A methionine in a short helix near the target's N-terminus lies at the center of this site, within reach of both the framework and the third binding loop (CDR3) of a nanobody. The target is a CBS domain-containing protein from Nitrospirota. All structures and outcomes here come from prediction, with no laboratory measurement of binding.

Target: MAGSGGPIQRPLAMMMRPITRTVHPDDTLLAVARQLRDARVGAMLVADHGDYVGIVSEADLVRKAMASGAAAEQVMARSVMSAPVMTIDIARSAHEASDVMAERGIRHLVITEEGRVVGMISVRDLLRYFKNWGTL

Starting nanobody: QVKLEESGGGLVQAGRSLRLSCAASEHISSFNAMGWFRQAPGKERESVAVILIERDSTSYADSVKGRFTISRDNAKKTLYLQMNSLKPEDTAVYYCAANVDPYGPHVSWGQGTQVTVSS

This is the structural model for those sequences.
Amino acid sequence: MAGSGGPIQRPLAMMMRPITRTVHPDDTLLAVARQLRDARVGAMLVADHGDYVGIVSEADLVRKAMASGAAAEQVMARSVMSAPVMTIDIARSAHEASDVMAERGIRHLVITEEGRVVGMISVRDLLRYFKNWGTL
Amino acid sequence: QVKLEESGGGLVQAGRSLRLSCAASEHISSFNAMGWFRQAPGKERESVAVILIERDSTSYADSVKGRFTISRDNAKKTLYLQMNSLKPEDTAVYYCAANVDPYGPHVSWGQGTQVTVSS
Repeated sequence: MAGSGGPIQRPLAMMMRPITRTVHPDDTLLAVARQLRDARVGAMLVADHGDYVGIVSEADLVRKAMASGAAAEQVMARSVMSAPVMTIDIARSAHEASDVMAERGIRHLVITEEGRVVGMISVRDLLRYFKNWGTL
Repeated sequence: QVKLEESGGGLVQAGRSLRLSCAASEHISSFNAMGWFRQAPGKERESVAVILIERDSTSYADSVKGRFTISRDNAKKTLYLQMNSLKPEDTAVYYCAANVDPYGPHVSWGQGTQVTVSS
């Protein structure tokens, strides 16, 4: 359901974040937490041998590990990550991305170009973009 | 804040060509993406062509595929739009835009350049 036949008013390429950091499924939650802190993001892709196998978020750390009393040094990203990653093709619009996030109850979406991951977008990214686009 | 300045617009006969330029105040090699957008009278702004800078991957609106080419010159900090076989429906204000913020989306826009295609 690409955007053929009509103008794409709000292309994902202009609002997505590049994938500059990932974590590994075997990284401890302590390492994950440090990566999230240092990158100033709420979620990060989990990569394994060139494949993106999941997403781990601050909410995952709190709800799936800290709330259960798990030791951050002993629990791995694979144990709390959300898998598989949810994707949207780069040719679709920000409105379509917003609809997918709302429908699926997720706050982050991976953007692909011809099946290849090219970026990620969050609900916060969408909010900032809709605000800026409307003020031209 | 990145500043973008478009140039190269004007009045042109249908079937002819124009090349738009967008000068950036900073090196574009580090941007995430750049693009050309247009807004015709009474219509919403629409994307025309987008380039993912690092990957050098381009995409185009269906209405301009095969006629328009987006390109860049990193040394000149400039994005281009080569517009061939222009049609009256290409008449619009053309805007340059850049996605430059690695910590969140931040789109900078130019002020636009008018392209008018006469029949």

Numbering runs sequentially along each chain, without an antibody scheme. The central methionine is target Met14, flanked by a loop carrying Pro11 and by Trp133 near the C-terminus. Each round modifies the reference, the best design so far, and is compared with it.

## Round 1: three CDR3 positions

N99D, Y103E and P105G together rank far lower, and the reference stays. Binder Asn99 hydrogen-bonds to the backbone of target Ala13, Met14 and Met16, while Tyr103 rests against target Arg40, and Pro105 against target Met15 and Asp125. The variant cannot be placed reliably. Aspartate lacks the amide's hydrogen-bond donor and glycine loosens a loop, either of which could contribute.

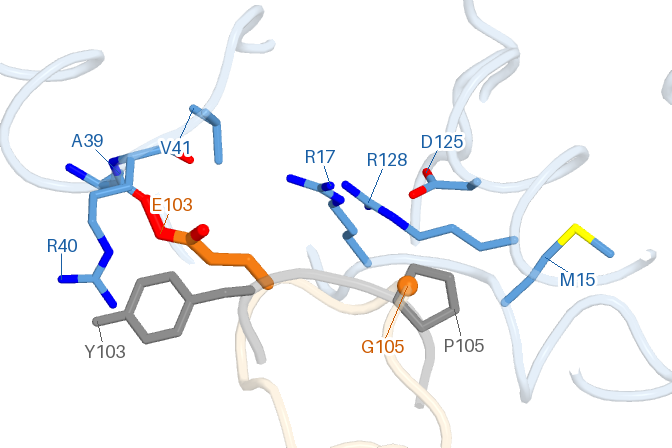
Y103E and P105G near target Met15, Arg40 and Asp125, with old side chains gray, new ones orange and target residues blue. Each close-up shows one of several predicted models, with close polar atoms joined by dashes; some don't hold up in repeat predictions, and the text doesn't count them.

## Round 2: the edges of the contact

The calculation disfavors M34Q, A97G and G104F, which are dropped. Binder Met34 in CDR1 and Ala97 in CDR3 only graze target Met14, as Gly104 does target Arg17. These faint contacts do not explain why the variant's placement becomes uncertain.

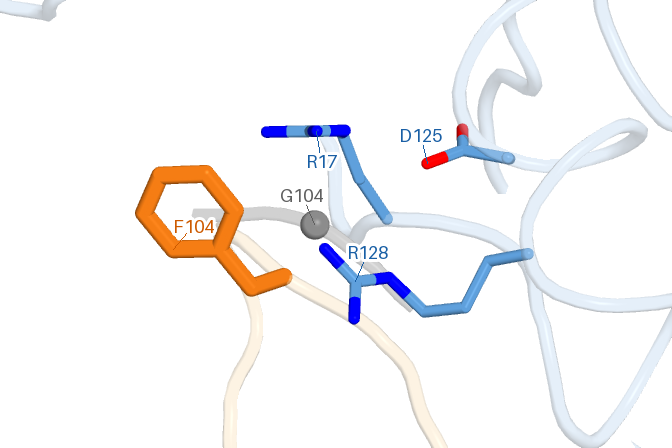
G104F near target Arg17, Asp125 and Arg128.

## Round 3: positions 55 and 105

With R55N and P105G, predicted binding is sharply reduced, so neither is kept. In CDR2, binder Arg55 forms a salt bridge with target Glu113 and lies against target Val118 and the like-charged Arg116. No dependable complex emerges. Round 1 also included P105G, which casts suspicion on the lost proline without isolating it.

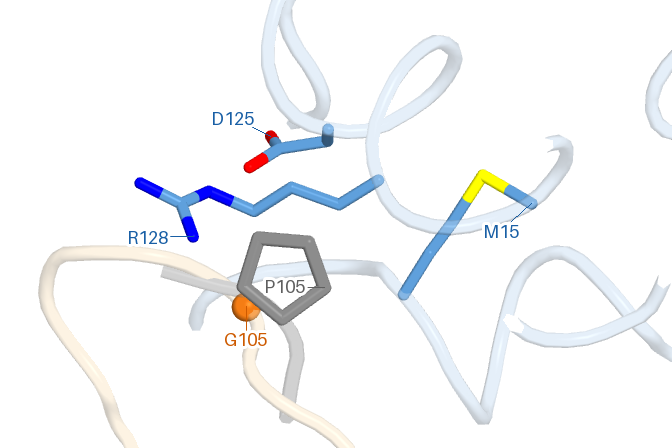
P105G near target Met15, Asp125 and Arg128.

## Round 4: position 107

V107F leaves predicted binding essentially unchanged and is not adopted. Binder Val107, in CDR3, touches target Met14; phenylalanine also reaches target Asn132 and Trp133. There appears to be room for a ring, but the wider contact brings no clear advantage.

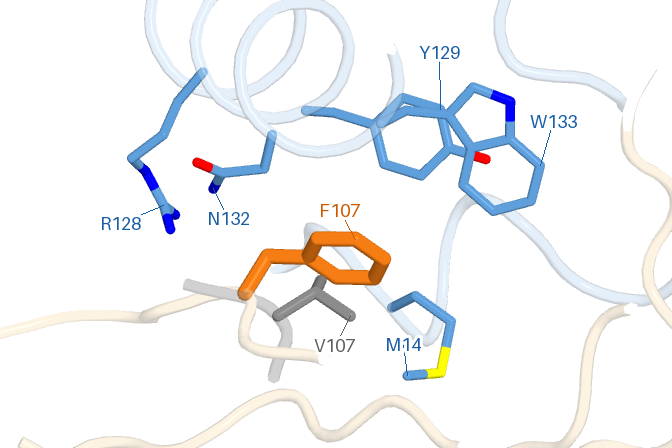
V107F among target Met14, Asn132 and Trp133.

## Round 5: position 32

N32V scores far above the reference and replaces it. Binder Asn32, in CDR1, hydrogen-bonds to the backbone of target Met16 and touches target Pro18. Valine gives up the bond and nestles against both residues, while binder Val50 gains contact with target Pro11. A polar group must shed water to bind, so a small nonpolar side chain may be the better match for this methionine and proline surface.

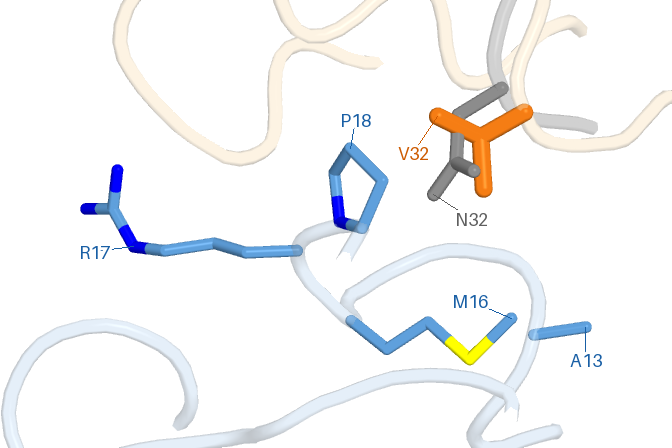
N32V beside target Met16, Arg17 and Pro18.

## Round 6: position 104

G104E ranks lower and is set aside. Like the glycine, the glutamate merely brushes target Arg17 and forms no salt bridge. Binder Pro105 loses contact with target Asp125, while binder Pro102 gains target Pro18, suggesting an adjustment of CDR3 that does not pay off here.

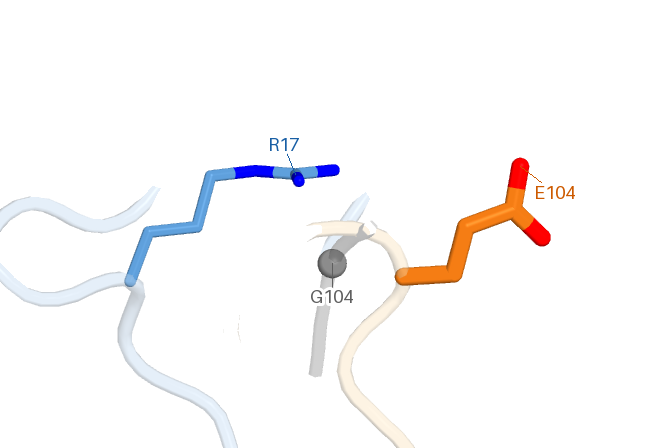
G104E near target Arg17.

## Round 7: positions 33, 101 and 105

A33K, D101M and P105I are computed to be strongly unfavorable and are discarded. Binder Ala33 sits against target Ala13, Asp101 against target Arg17 and Pro18, and Pro105 against target Met15, Arg17 and Asp125. The variant finds no reliable position. Lysine may crowd the close fit between two alanines, though the other substitutions could also be responsible.

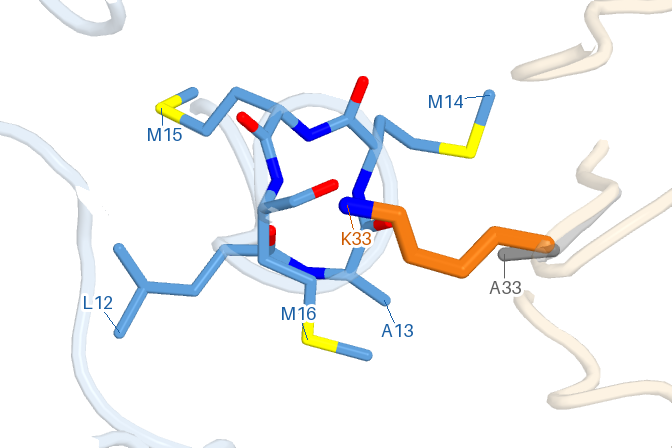
A33K, laid onto the earlier pose, beside target Ala13 and Met14.

## Round 8: position 52

L52N alone greatly reduces predicted binding, and the leucine stays. This CDR2 residue covers target Ala13 and Ile90; with asparagine, the binding arrangement becomes uncertain. The two side chains are similar in size and branching, so the likely cost is putting a polar amide on a nonpolar patch.

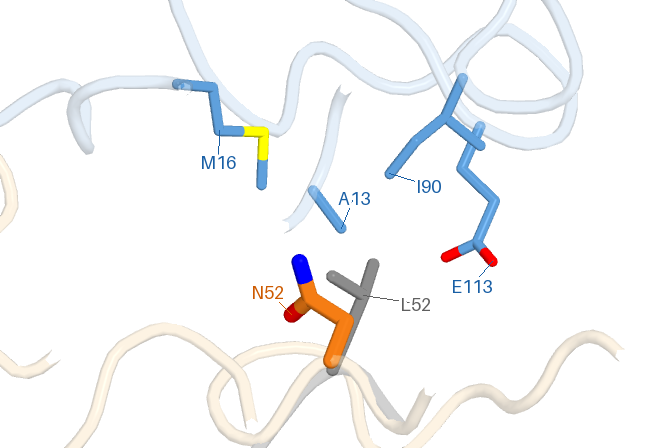
L52N, laid onto the earlier pose, near target Ala13, Met16 and Ile90.

## Round 9: positions 55, 101 and 103

R55F, D101V and Y103P together rank higher and give the new reference. Binder Phe55 keeps contact with target Val118, losing both the salt bridge to Glu113 and the probable repulsion from Arg116. Binder Val101 only skims target Met16, Arg17 and Pro18, and Pro103 makes no lasting contact where tyrosine's backbone bonded to target Arg17.

The nanobody also shifts: its framework leaves target Pro11, and binder Ser47 bonds to the backbone of target Pro7 and Gln9. No single substitution can be credited.

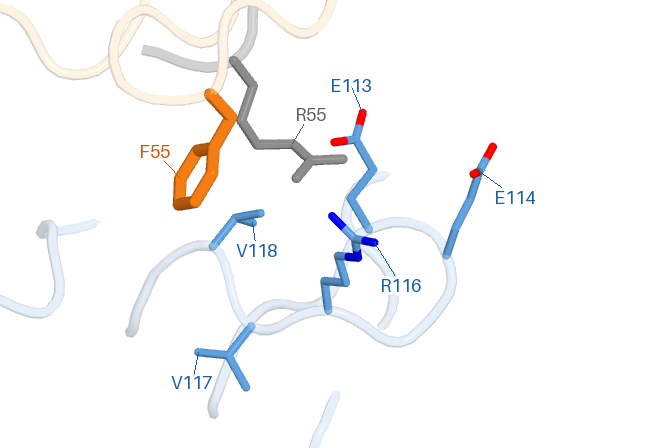
R55F near target Glu113, Arg116 and Val118.

## Round 10: positions 59, 104 and 107

S59D, G104S and V107A score far below the reference and are not retained. The nanobody binds in a different orientation, with its CDR2 residue 59 trading a hydrogen bond to target Arg10 for a salt bridge to target Lys131. Binder Ser104 has no stable contact, and Ala107 keeps target Trp133 but loses Met14. The new charge pair apparently cannot make up for the disturbed interface.

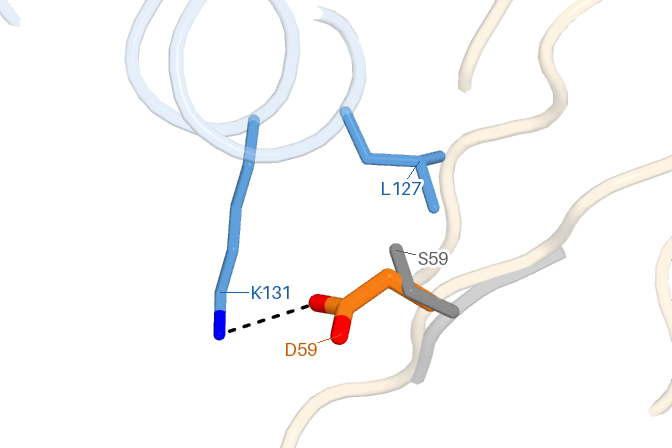
S59D near target Leu127 and Lys131, with the old binder laid onto the new pose.

## Round 11: positions 57, 97 and 107

The calculation strongly disfavors S57Y, A97F and V107M, leaving the reference in place. Binder Ser57 hydrogen-bonds to target Glu113, Ala97 lies just within reach of target Met14, and Val107 touches target Met14 and Trp133. All three grow, and the complex is no longer well defined. Crowding is plausible, although position 107 tolerates phenylalanine in round 4.

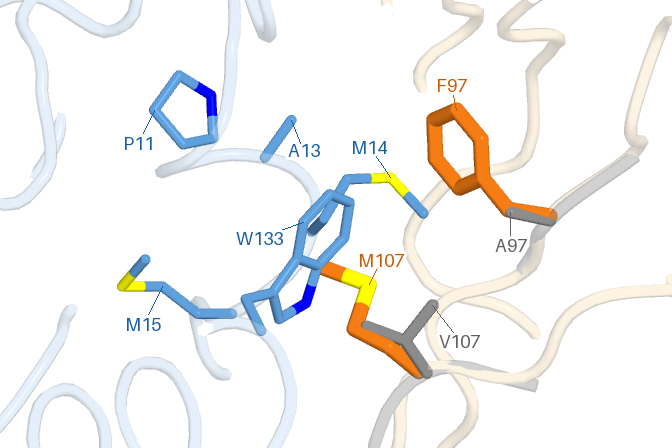
V107M and A97F, laid onto the earlier pose, near target Met14 and Trp133.

## Round 12: positions 99 and 107

N99I with V107K ranks much lower and is abandoned, with no trustworthy placement. Isoleucine cannot reproduce binder Asn99's side-chain hydrogen bonding to the target backbone, and lysine brings a charge to where valine meets target Met14 and Trp133. Either mismatch might suffice.

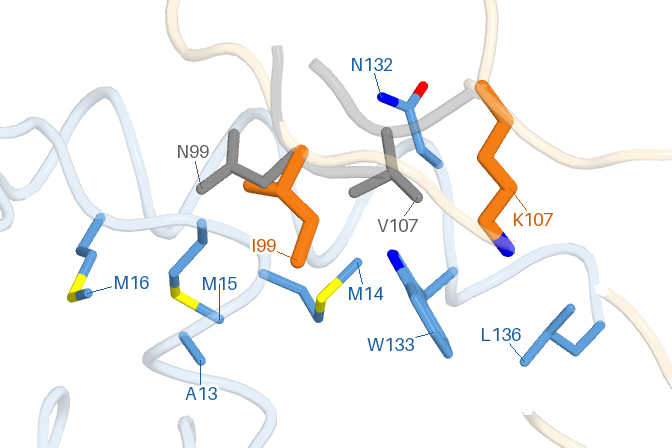
N99I and V107K, laid onto the earlier pose, near target Ala13, Met14, Met16 and Trp133.

## Round 13: aromatic rings in CDR3

Predicted binding falls steeply with A98F, N99Y and V101Y, and none is carried forward. Binder Ala98 and Val101 make only glancing contacts along the target stretch from Met14 to Pro18, where Asn99 bonds to the backbone. The variant's position is unresolved, perhaps because three rings cannot fit so close to the target chain.

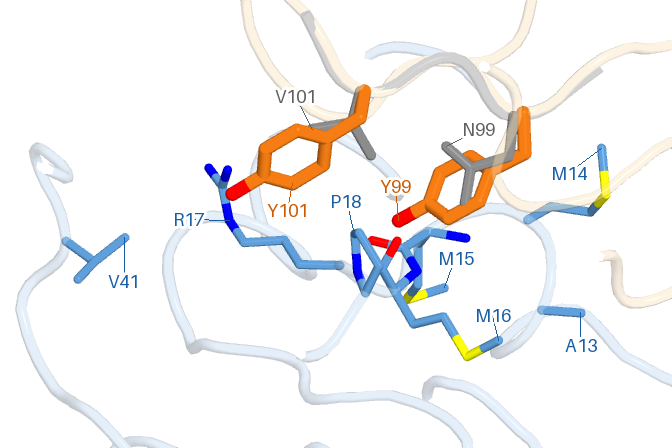
N99Y and V101Y, laid onto the earlier pose, along target Ala13 to Pro18.

## Round 14: position 102

P102T scores level with the reference, which stands. Neither proline nor threonine at this CDR3 position contacts the target consistently. Binder Pro105 loses its contact with target Met15, at no evident cost.

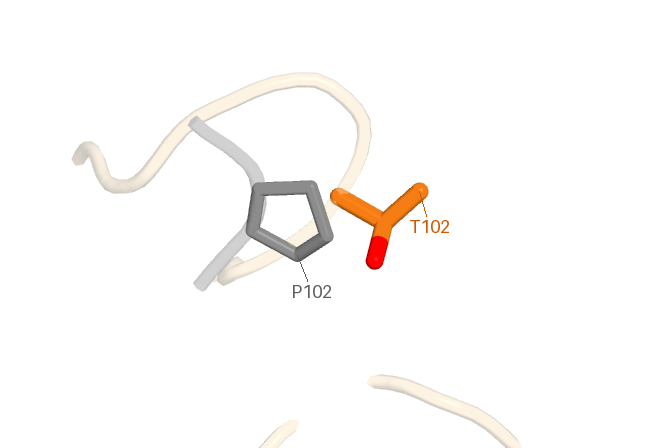
P102T, with no target residue close enough to be drawn.

## Round 15: positions 55 and 99

F55I and N99Q are computed to be highly unfavorable together, and both are dropped. The pair removes the binder's ring from target Val118 and lengthens the amide that bonds to the backbone around target Met14. Such bonds depend on precise reach, but with no reliable complex the two effects cannot be separated.

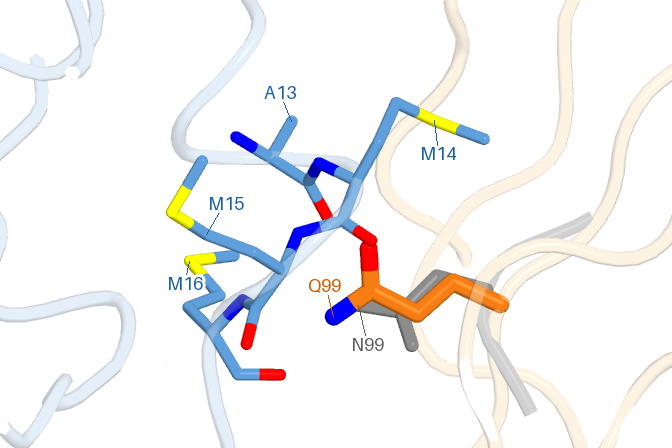
N99Q, laid onto the earlier pose, beside target Ala13 to Met16.

## Round 16: position 55

F55I by itself ranks far lower, so phenylalanine remains. Isoleucine touches target Arg116 instead of Val118, and binder Leu52 loses target Met16 and Val118. New hydrogen bonds from binder Ser57 and Tyr60 to target Arg10 and Gln9 do not compensate. Since arginine and phenylalanine both reach Val118, length and shape may matter more than nonpolar character alone. This substitution could account for round 15, leaving N99Q unjudged.

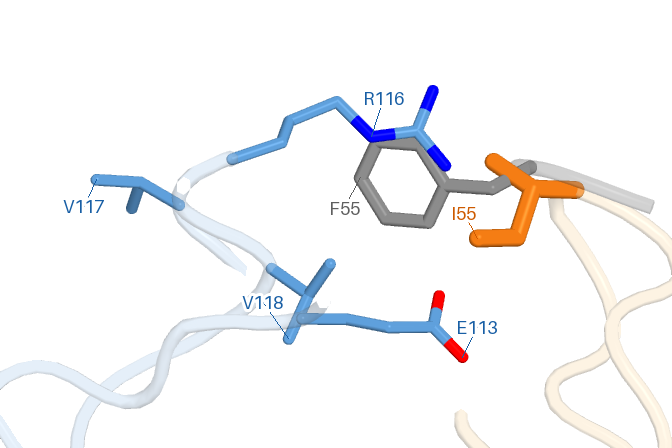
F55I near target Glu113, Arg116 and Val118.

## Round 17: positions 102 and 104

P102T combined with G104E improves predicted binding and becomes the reference. Neither new side chain holds a steady contact with the target, but the nanobody shifts. Its framework Phe37 regains target Pro11 and Glu44 hydrogen-bonds to target Gln9, while Ser47 loses its bonds to target Pro7 and Gln9.

Alone, P102T is neutral and G104E is disfavored, the latter on an earlier reference. The benefit probably comes through loop shape and depends on the surrounding sequence.

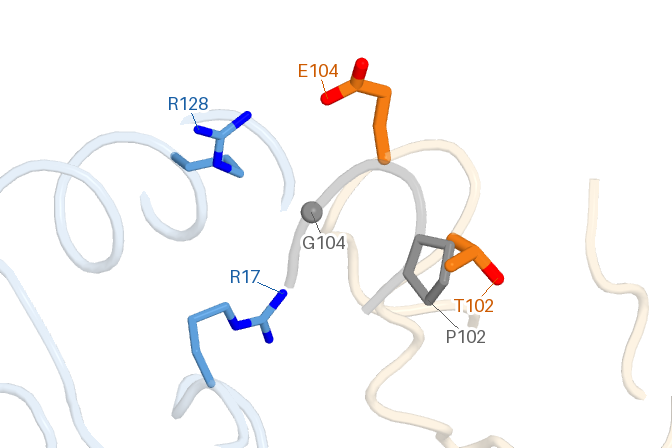
G104E and P102T, shown with target Arg17 and Arg128.

## What the target asks of a binder

The best design carries N32V, R55F, D101V, P102T, Y103P and G104E. It ranks far above the start, with a confidently predicted interface.

Final nanobody: QVKLEESGGGLVQAGRSLRLSCAASEHISSFVAMGWFRQAPGKERESVAVILIEFDSTSYADSVKGRFTISRDNAKKTLYLQMNSLKPEDTAVYYCAANVVTPEPHVSWGQGTQVTVSS

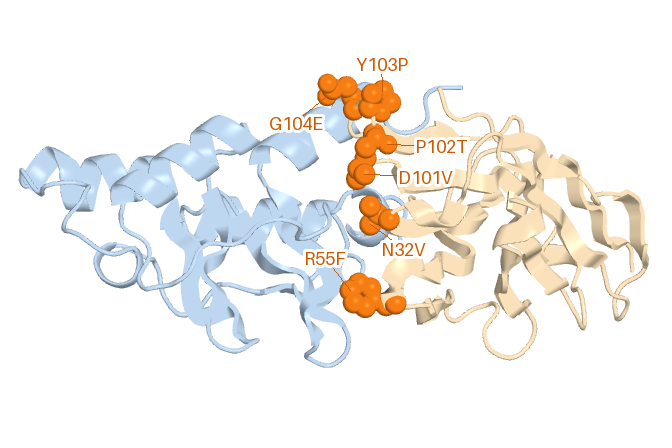
The final complex, target pale blue and binder pale orange, with side chains that differ from the start as orange spheres.

The predictions favor a largely nonpolar interface around target Met14 and Trp133, covered by binder Phe37, Val107 and Trp109. Single substitutions give the firmest guidance: valine over asparagine at binder position 32, against target Met16 and Pro18; leucine over asparagine at 52, against target Ala13 and Ile90; and phenylalanine over isoleucine at 55, against target Val118.

Polar contacts persist at binder Asn99, along the target backbone, and at Ser57, facing target Glu113. These residues, with Ala33 and Pro105, appear worth keeping, although they are only ever replaced alongside other substitutions. Binder positions 102 to 104 seem to act through loop shape and are best judged together.

The calculation disfavors polarity at binder position 52 and combinations that add bulk or charge around target Ala13 and Met14. Extra contacts, even a salt bridge, do not by themselves improve predicted binding.